Antibody Fv designs against a C39 peptidase domain protein from Traorella

The target is a cysteine peptidase family C39 domain-containing protein from Traorella, possibly a single domain of it. The site is a largely helical surface with a short loop, rich in both acidic and basic side chains.

Target sequence: MNCGIEVLKRLNELIDTDLTKVICRCEKKLGEKGLCMSDLFEELNLVLPCQAVSSLHLIKKTPYIAFIGFDHHGHYVLVEDVQKKVRVYDPAKGFLKMTKFHFYMIWSKKAIVFML

Starting Fv: VH: DVQLQESGPSLVKPSQTLSLTCSVTGDSITRGYWSWIRKFPGNRLEYMGYVNSRGNTYYNPSLKSRISITRDTSKNQYYLDLNSVTTEDTATYYCANLRRNYWGQGTLVTVSA VL: DIVLTQSPATLSVTPGNSVSLSCRASQSVSSALHWYQQKSHESPRLLIKYASSRVSGIPSRFRGRGRGTRFRLSINSVETEDFGMYFCQQTLEQPYTFGGGTKLEIK

Backbone model:
């Protein structure tokens, strides 16, 4: 299982833009450690305007892709909704709800946000 | 839960127009791609086309001059019209949203004199 | 149109044994190949998306592999509820197309 690819598959279910070709191209770019964020960003940006951000105040809309984790055990998740709690799709754990504080503590300050 | 339900006549005479409705509950047809797919006797499946969130359509070239897919967002329904049918159009018709993995239960339409 | 050719057309198996179903595309579909099961009087049930990703709730005995033009669906230790039709589908290019199906039946 590759978390970047699984996040793309989930995102493809939630938005209007068809990401099938993005998924296929990203699968070709997988390295031993998975999908690097620059490749993920570049492929997404070909079909869907996006920005790489490192700051919570720059994140205005859901869904967005976030990188979470400590040290070398980080991985991609999809933040699907933010109300009182943060609703997250984690390819390894499934669908999670957590406090904003909990999410902030695990978020590695790397996210890809979408202009739609 | 999301439900797709096909409705329409089960018997249509040759040369007439086959008209079906897909009623969608649990999700809005204002987002995504809403398709028609049919299965012929003998288990051959054919993708017929879609209508999307903006009202744009795609039609399989094999059906292009005969097919129309429309929608009514106020009723959360979308429709299939297939003109000038023949017995070769006898099939089970499904409405579906493939990216979201929604399928209706299917409705058999027989074209017979 | 991209033609998907499934083989065999019919596969007879005793429950408990394992099987492998083949799907070949007339041109590359990369990984945009999906597998469905359809039992009598039911809608198609998506098993595997993008060649190898099992849909949530699908038993682990279903496994997909392949890329490009050659794909397989494996069912380890077939159970009685597995009998029915299996179809592959490509979604790389319109019109989307389906294979002709493999009927999995009890031996």

H: and L: mark the binder's heavy and light chains, and target residues carry no prefix. Numbering is sequential along each chain rather than by an antibody scheme. Every structure here is computed, as is every call on whether a swap strengthens, weakens or preserves binding; nothing is measured.

In the starting model, the heavy chain meets the loop from Ile15 to Asp18, while the light chain lies across the helical stretches from Glu6 to Leu14 and Thr20 to Lys28. Each design is built on and compared with the reference, meaning the best design so far.

1. L:S31T + L:Y50E. L:Ser31 in CDR-L1 hydrogen-bonds to Glu27. L:Tyr50 in CDR-L2 rests against Lys9 and Ile23 and hydrogen-bonds to Asn12 and Thr20. Should the binder carry both swaps, its predicted affinity falls sharply, and they are dropped. No reliable pose emerges. Glutamate probably cannot replace the ring's packing, although the threonine may share the blame.

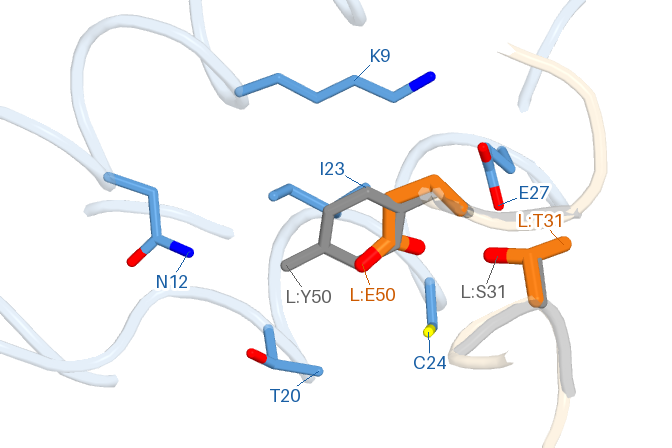
L:Y50E and L:S31T are laid onto the earlier pose near Lys9, Asn12, Ile23 and Glu27, with old side chains gray, new ones orange and target residues blue. Dashes in these pictures mark polar contacts in a single prediction; only those that persist from model to model count as bonds in the text.

2. H:Y33E + H:R100F + L:S30K. H:Tyr33 in CDR-H1 grazes Asp16, H:Arg100 in CDR-H3 hydrogen-bonds to the Glu13 backbone, and L:Ser30 in CDR-L1 sits against Cys24. With these swaps, modelled binding weakens greatly, and the reference stays. The binder cannot be placed with confidence. Phenylalanine has no side-chain donor for Glu13, and the new charges may be repelled by Asp16 and Lys28.

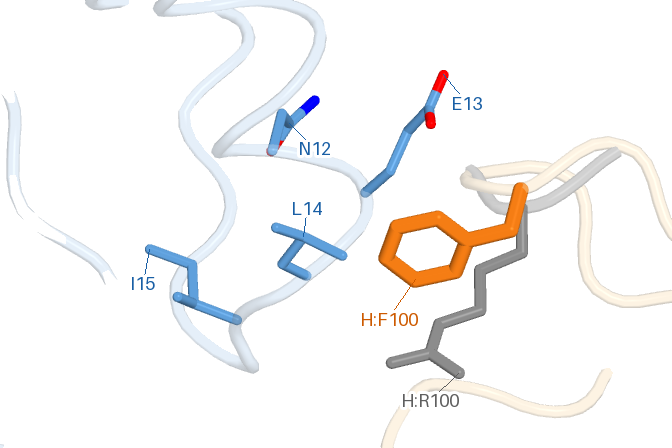
H:R100F is laid onto the earlier pose beside Asn12, Glu13, Leu14 and Ile15.

3. Consider H:S53K + L:S30W + L:S31V. H:Ser53 in CDR-H2 hydrogen-bonds to Asp16, L:Ser30 touches Cys24, and L:Ser31 bonds to Glu27. The set hurts predicted binding and is not kept. H:Lys53 makes a salt bridge with Asp16, L:Trp30 leans on Cys24 and Lys28, and L:Val31 meets Cys24 and Glu27 without a hydrogen bond. L:Glu93 also loses its salt bridge to Lys21, so the polar losses may outweigh the new contacts.

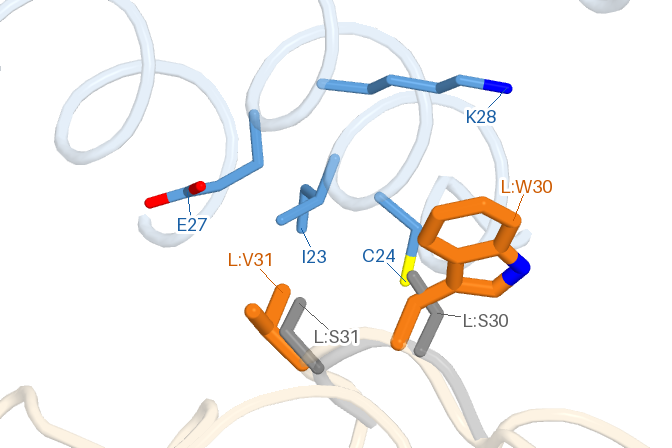
L:S31V and L:S30W are shown with Ile23, Cys24, Glu27 and Lys28.

4. H:G32D + L:S53Y. The backbone of H:Gly32 in CDR-H1 bonds to Asp16, and L:Ser53 in CDR-L2 hydrogen-bonds to Glu6 and Lys9. The short version: much worse binding is expected, and the reference stands. No trustworthy complex forms. An aspartate beside Asp16 plausibly repels it, and tyrosine may be too bulky for the serine's place.

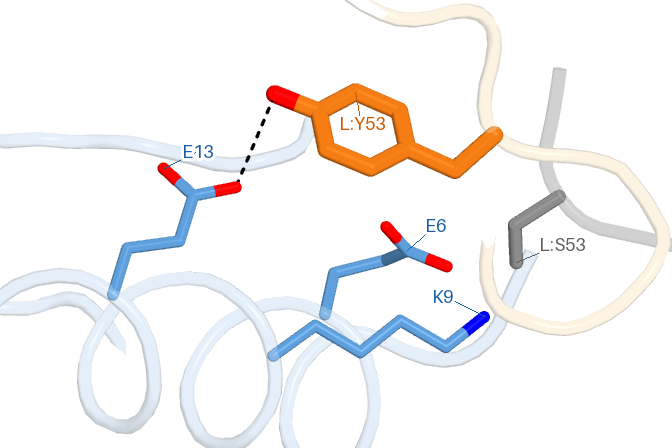
L:S53Y is shown with Glu6, Lys9 and Glu13.

5. L:S31P + L:Y50E. The serine bonds to Glu27, and the tyrosine reaches Lys9, Asn12, Thr20 and Ile23. Annotation: predicted to be a far worse binder, not carried forward. The pose is unresolved. Proline removes the hydroxyl and constrains the loop, but the similar result in design 1 suggests that the shared tyrosine loss matters.

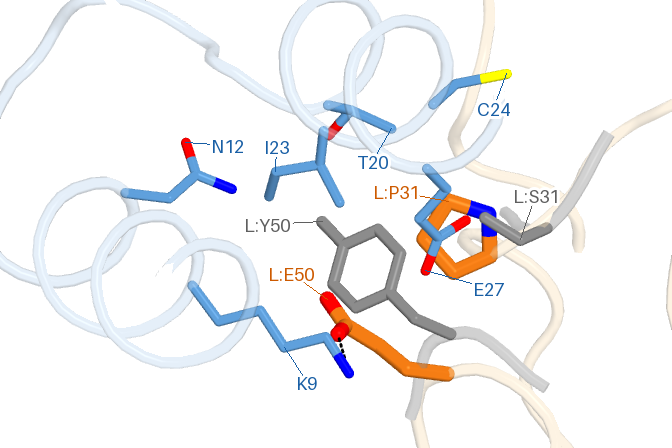
L:Y50E and L:S31P are shown with Lys9, Asn12, Thr20, Ile23 and Glu27.

6. H:Y33A + H:R100M + L:S53W. H:Tyr33 brushes Asp16, H:Arg100 bonds to the Glu13 backbone, and L:Ser53 bonds to Glu6 and Lys9. Should the binder carry these, its computed affinity drops steeply, so the reference is unchanged. There is no dependable pose to inspect. Trading polar groups for hydrophobic ones probably suits this charged helix poorly.

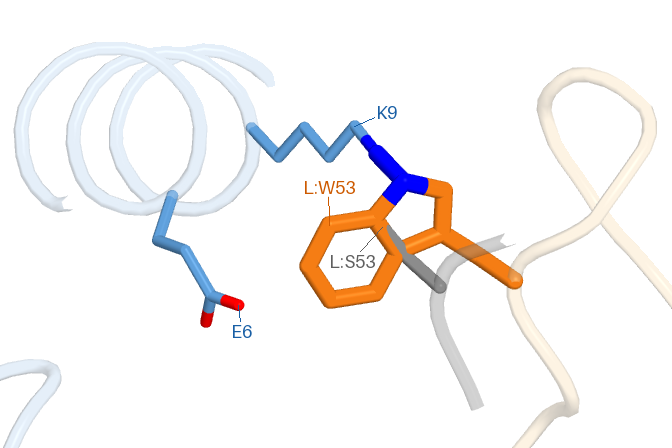
L:S53W is shown beside Glu6 and Lys9.

7. L:Y50V + L:S53T + L:E93I. L:Tyr50 spans Lys9 and Ile23, L:Ser53 bonds to Glu6 and Lys9, and L:Glu93 in CDR-L3 pairs with Lys21. With these swaps, predicted binding weakens severely, and none is kept. The binder's placement is uncertain. Valine probably lacks the ring's reach and isoleucine cannot form a salt bridge, but their effects are not separable.

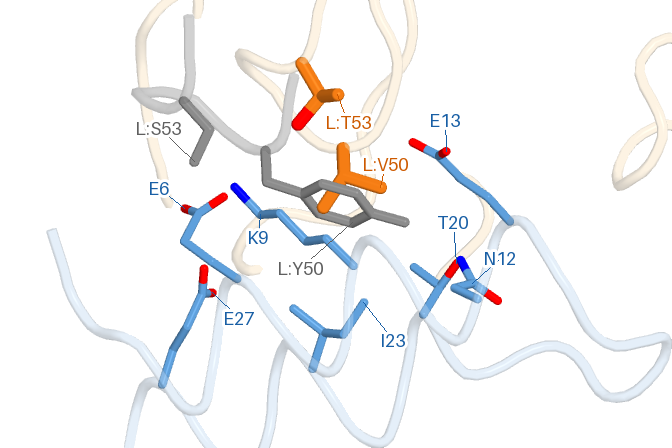
L:Y50V and L:S53T are shown with Glu6, Lys9, Asn12, Thr20 and Ile23.

8. Consider L:S53K + L:T91R. L:Ser53 bonds to Glu6 and Lys9, while L:Thr91 in CDR-L3 only skims Thr20. The pair helps predicted binding and becomes the reference. L:Lys53 lies against Glu6 in a salt bridge, and L:Arg91 still only skims Thr20. Elsewhere, H:Arg99 gains packing against Asn12 and L:Tyr50 loses its bond to Thr20. The new charge pair is a plausible cause, though neither swap is tested alone.

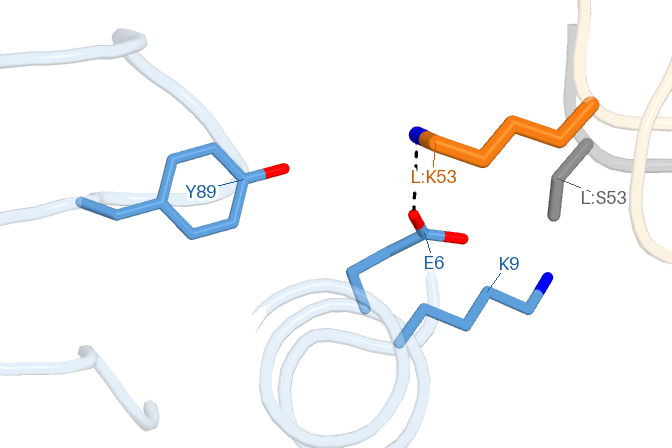
L:S53K is shown with Glu6, Lys9 and Tyr89.

9. L:S30E. The serine rests against Cys24. The short version: better binding is predicted, and this design becomes the reference. L:Glu30 keeps the Cys24 contact and adds a salt bridge to Lys28. The gain belongs to this lone swap, probably because the longer, acidic side chain gives Lys28 a partner where the starting design offers the like charge of framework residue L:Arg67.

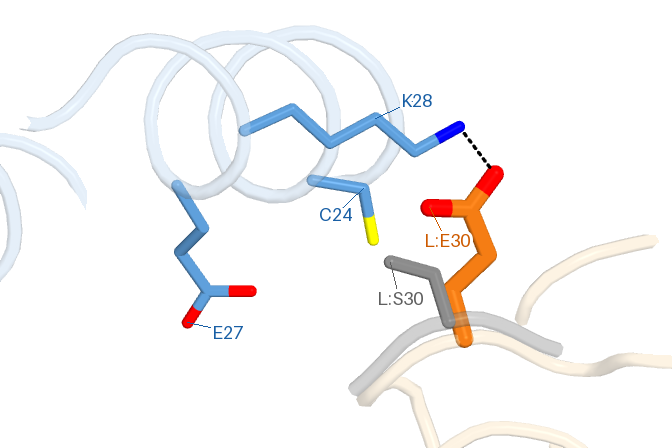
L:S30E is shown with Cys24, Glu27 and Lys28.

10. L:S31G + L:Y50E. L:Ser31 bonds to Glu27, while L:Tyr50 contacts Lys9 and Ile23 and bonds to Asn12. Annotation: expected to be a far worse binder, so the reference holds. No convincing pose appears. The recently added salt bridges apparently cannot make up for losing both the ring and the serine hydroxyl.

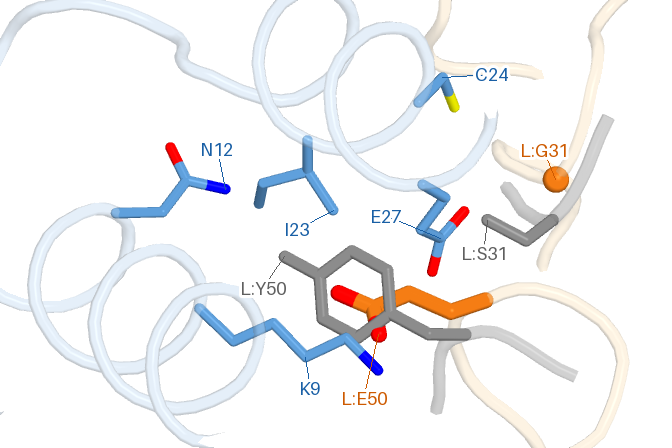
L:Y50E and L:S31G are shown with Lys9, Asn12, Ile23, Cys24 and Glu27.

11. H:R54K. This CDR-H2 arginine has no lasting contact with the target. Should the binder carry lysine here, its predicted affinity holds about steady, and the reference stays. The lysine is equally unengaged. L:Arg67 gains packing against Glu27, while H:Tyr33 and L:Lys53 lose theirs against Asp16 and Glu6, respectively. Keeping the same charge outside the contact surface probably changes little.

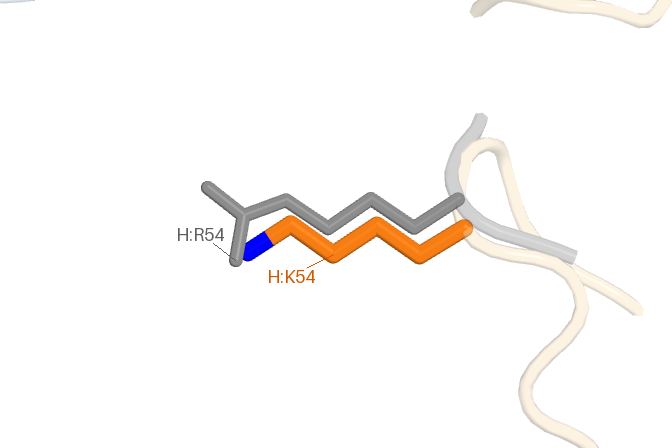
H:R54K is shown with no target residue near enough to draw.

12. H:R31Y + L:S31L + L:Y96L. H:Arg31 in CDR-H1 grazes Asp16, L:Ser31 bonds to Glu27, and L:Tyr96 in CDR-L3 brushes Asp18. With these swaps, computed binding weakens greatly, and they are discarded. H:Tyr31 remains marginal, L:Leu31 touches Glu27 without bonding, and L:Leu96 loses contact. A hydrophobic group replacing a hydroxyl beside a carboxylate may contribute, but these modest changes do not fully explain so large a drop.

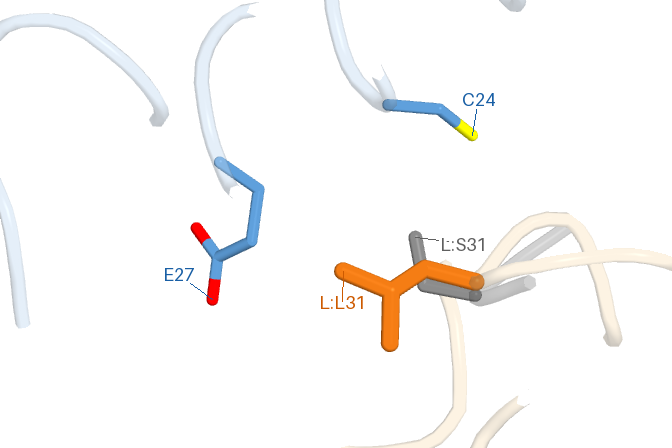
L:S31L is shown beside Cys24 and Glu27.

13. Consider H:S53G + H:R100K. The serine hydrogen-bonds to Asp16 and the arginine to the Glu13 backbone. The pair hurts modelled binding and is set aside. H:Gly53 has no stable contact, and H:Lys100 hardly reaches Glu13. Either lost bond could account for the decline; positive charge alone does not preserve the arginine's contact.

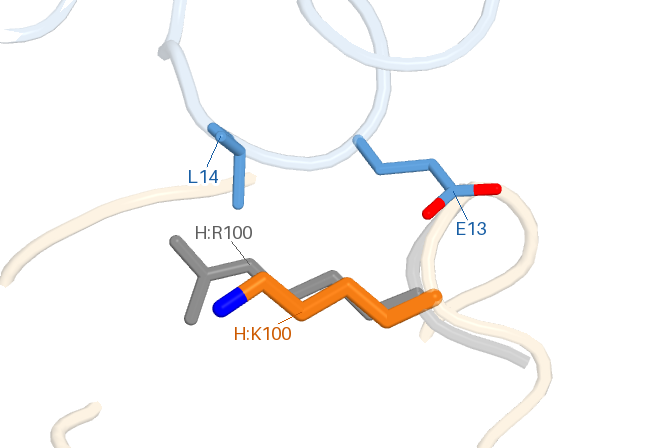
H:R100K is shown beside Glu13 and Leu14.

14. L:S31R. The serine hydrogen-bonds to Glu27. The short version: far worse binding is predicted, and the serine stays. L:Arg31 forms a salt bridge with Glu27 and L:Tyr96 gains a bond to Asp18, but L:Arg67 loses its own bridge to Glu27. The new arginine seems to compete with an existing partner, whereas the small serine can share the carboxylate.

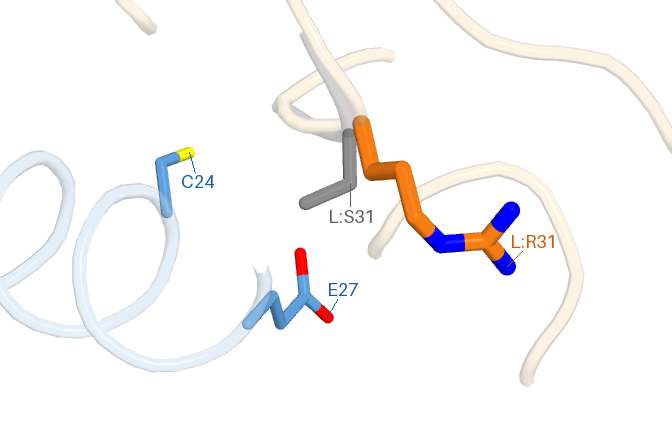
L:S31R is shown beside Cys24 and Glu27.

15. H:R100N + L:K53S + L:Y96F. H:Arg100 bonds to the Glu13 backbone, L:Lys53 pairs with Glu6, and L:Tyr96 lightly touches Asp18. Annotation: predicted to be a worse binder, not kept. H:Asn100 preserves the backbone bond, L:Ser53 bonds to Lys9, and L:Phe96 has no persistent contact. The cost may come from the lost Glu6 bridge, the missing tyrosine hydroxyl or the removal of the arginine's charge.

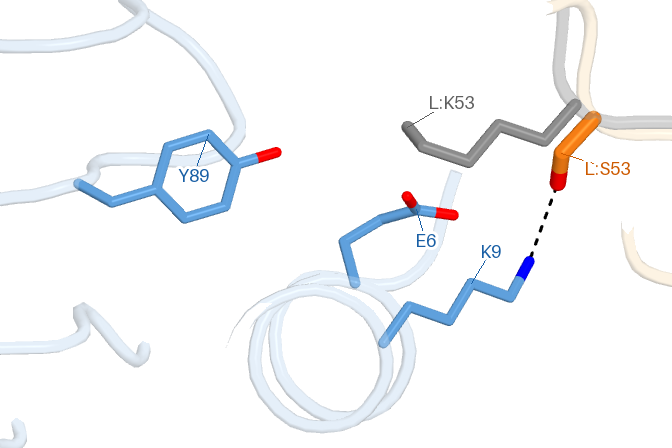
L:K53S is shown with Glu6, Lys9 and Tyr89.

16. H:Y33T + H:R54K + L:K53D. In the reference, H:Tyr33 rests on Asp16, H:Arg54 has no regular partner, and L:Lys53 pairs with Glu6. Should the binder carry these swaps, its predicted affinity rises, and this becomes the reference. L:Asp53 forms a salt bridge with Lys9 despite the like charge of nearby Glu6. H:Thr33 only grazes Asp16, H:Lys54 stays unengaged, and L:Tyr96 gains a hydrogen bond to Asp18. Since H:R54K alone is about neutral, the other swaps are the likelier source, perhaps through the new Lys9 and Asp18 contacts.

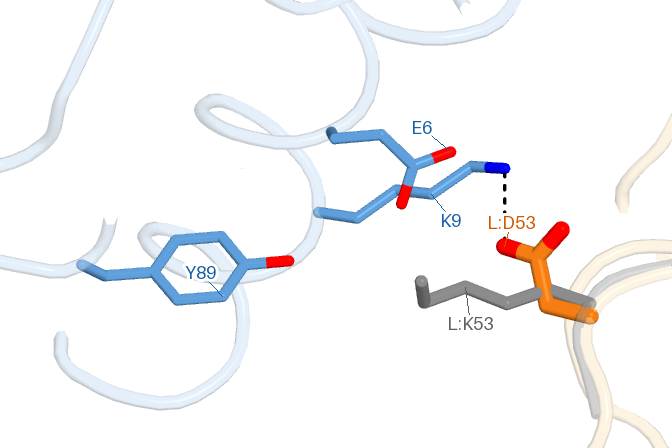
L:K53D is shown with Glu6, Lys9 and Tyr89.

Design 16 is the best overall, with a confidently modelled interface and far better predicted binding than the start. Relative to the starting Fv, it carries H:Y33T + H:R54K + L:S30E + L:S53D + L:T91R.

Final Fv: VH: DVQLQESGPSLVKPSQTLSLTCSVTGDSITRGTWSWIRKFPGNRLEYMGYVNSKGNTYYNPSLKSRISITRDTSKNQYYLDLNSVTTEDTATYYCANLRRNYWGQGTLVTVSA VL: DIVLTQSPATLSVTPGNSVSLSCRASQSVESALHWYQQKSHESPRLLIKYASDRVSGIPSRFRGRGRGTRFRLSINSVETEDFGMYFCQQRLEQPYTFGGGTKLEIK

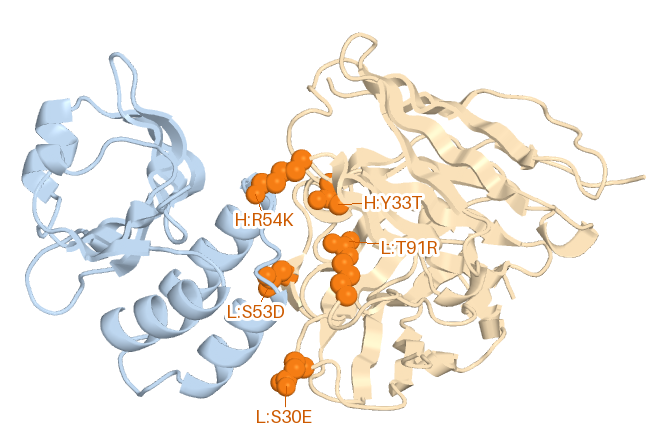
The final complex is shown with the target pale blue, the binder pale orange and the side chains that differ from the start as orange spheres.

The predictions favor a polar binder that hydrogen-bonds to the target's loop and matches the charges on its helices. On the heavy chain, H:Arg99 bonds to the backbone of Asn12, Ile15, Asp16 and Thr17, though no swap tests it. H:Gly32 and H:Ser53 hold Asp16, and H:Arg100 supplies a long donor to the Glu13 backbone.

On the light chain, the clearest gain is an acid at L:30 facing Lys28. The models also favor a small hydroxyl at L:31 that shares Glu27 with L:Arg67, and a tyrosine at L:50 across Lys9, Asn12 and Ile23. At L:53, either charge appears in an improved design, with lysine pairing to Glu6 or aspartate to Lys9. Salt bridges from L:Lys49 to Glu13 and L:Glu93 to Lys21, and the L:Tyr96 bond to Asp18, complete the interface.

The predictions argue most directly against arginine at L:31, where a new salt bridge comes at the expense of an existing one. They also disfavor replacing L:Tyr50 or H:Arg100, putting a large aromatic at L:53, or placing an acid at H:32, although that evidence comes only from combined swaps.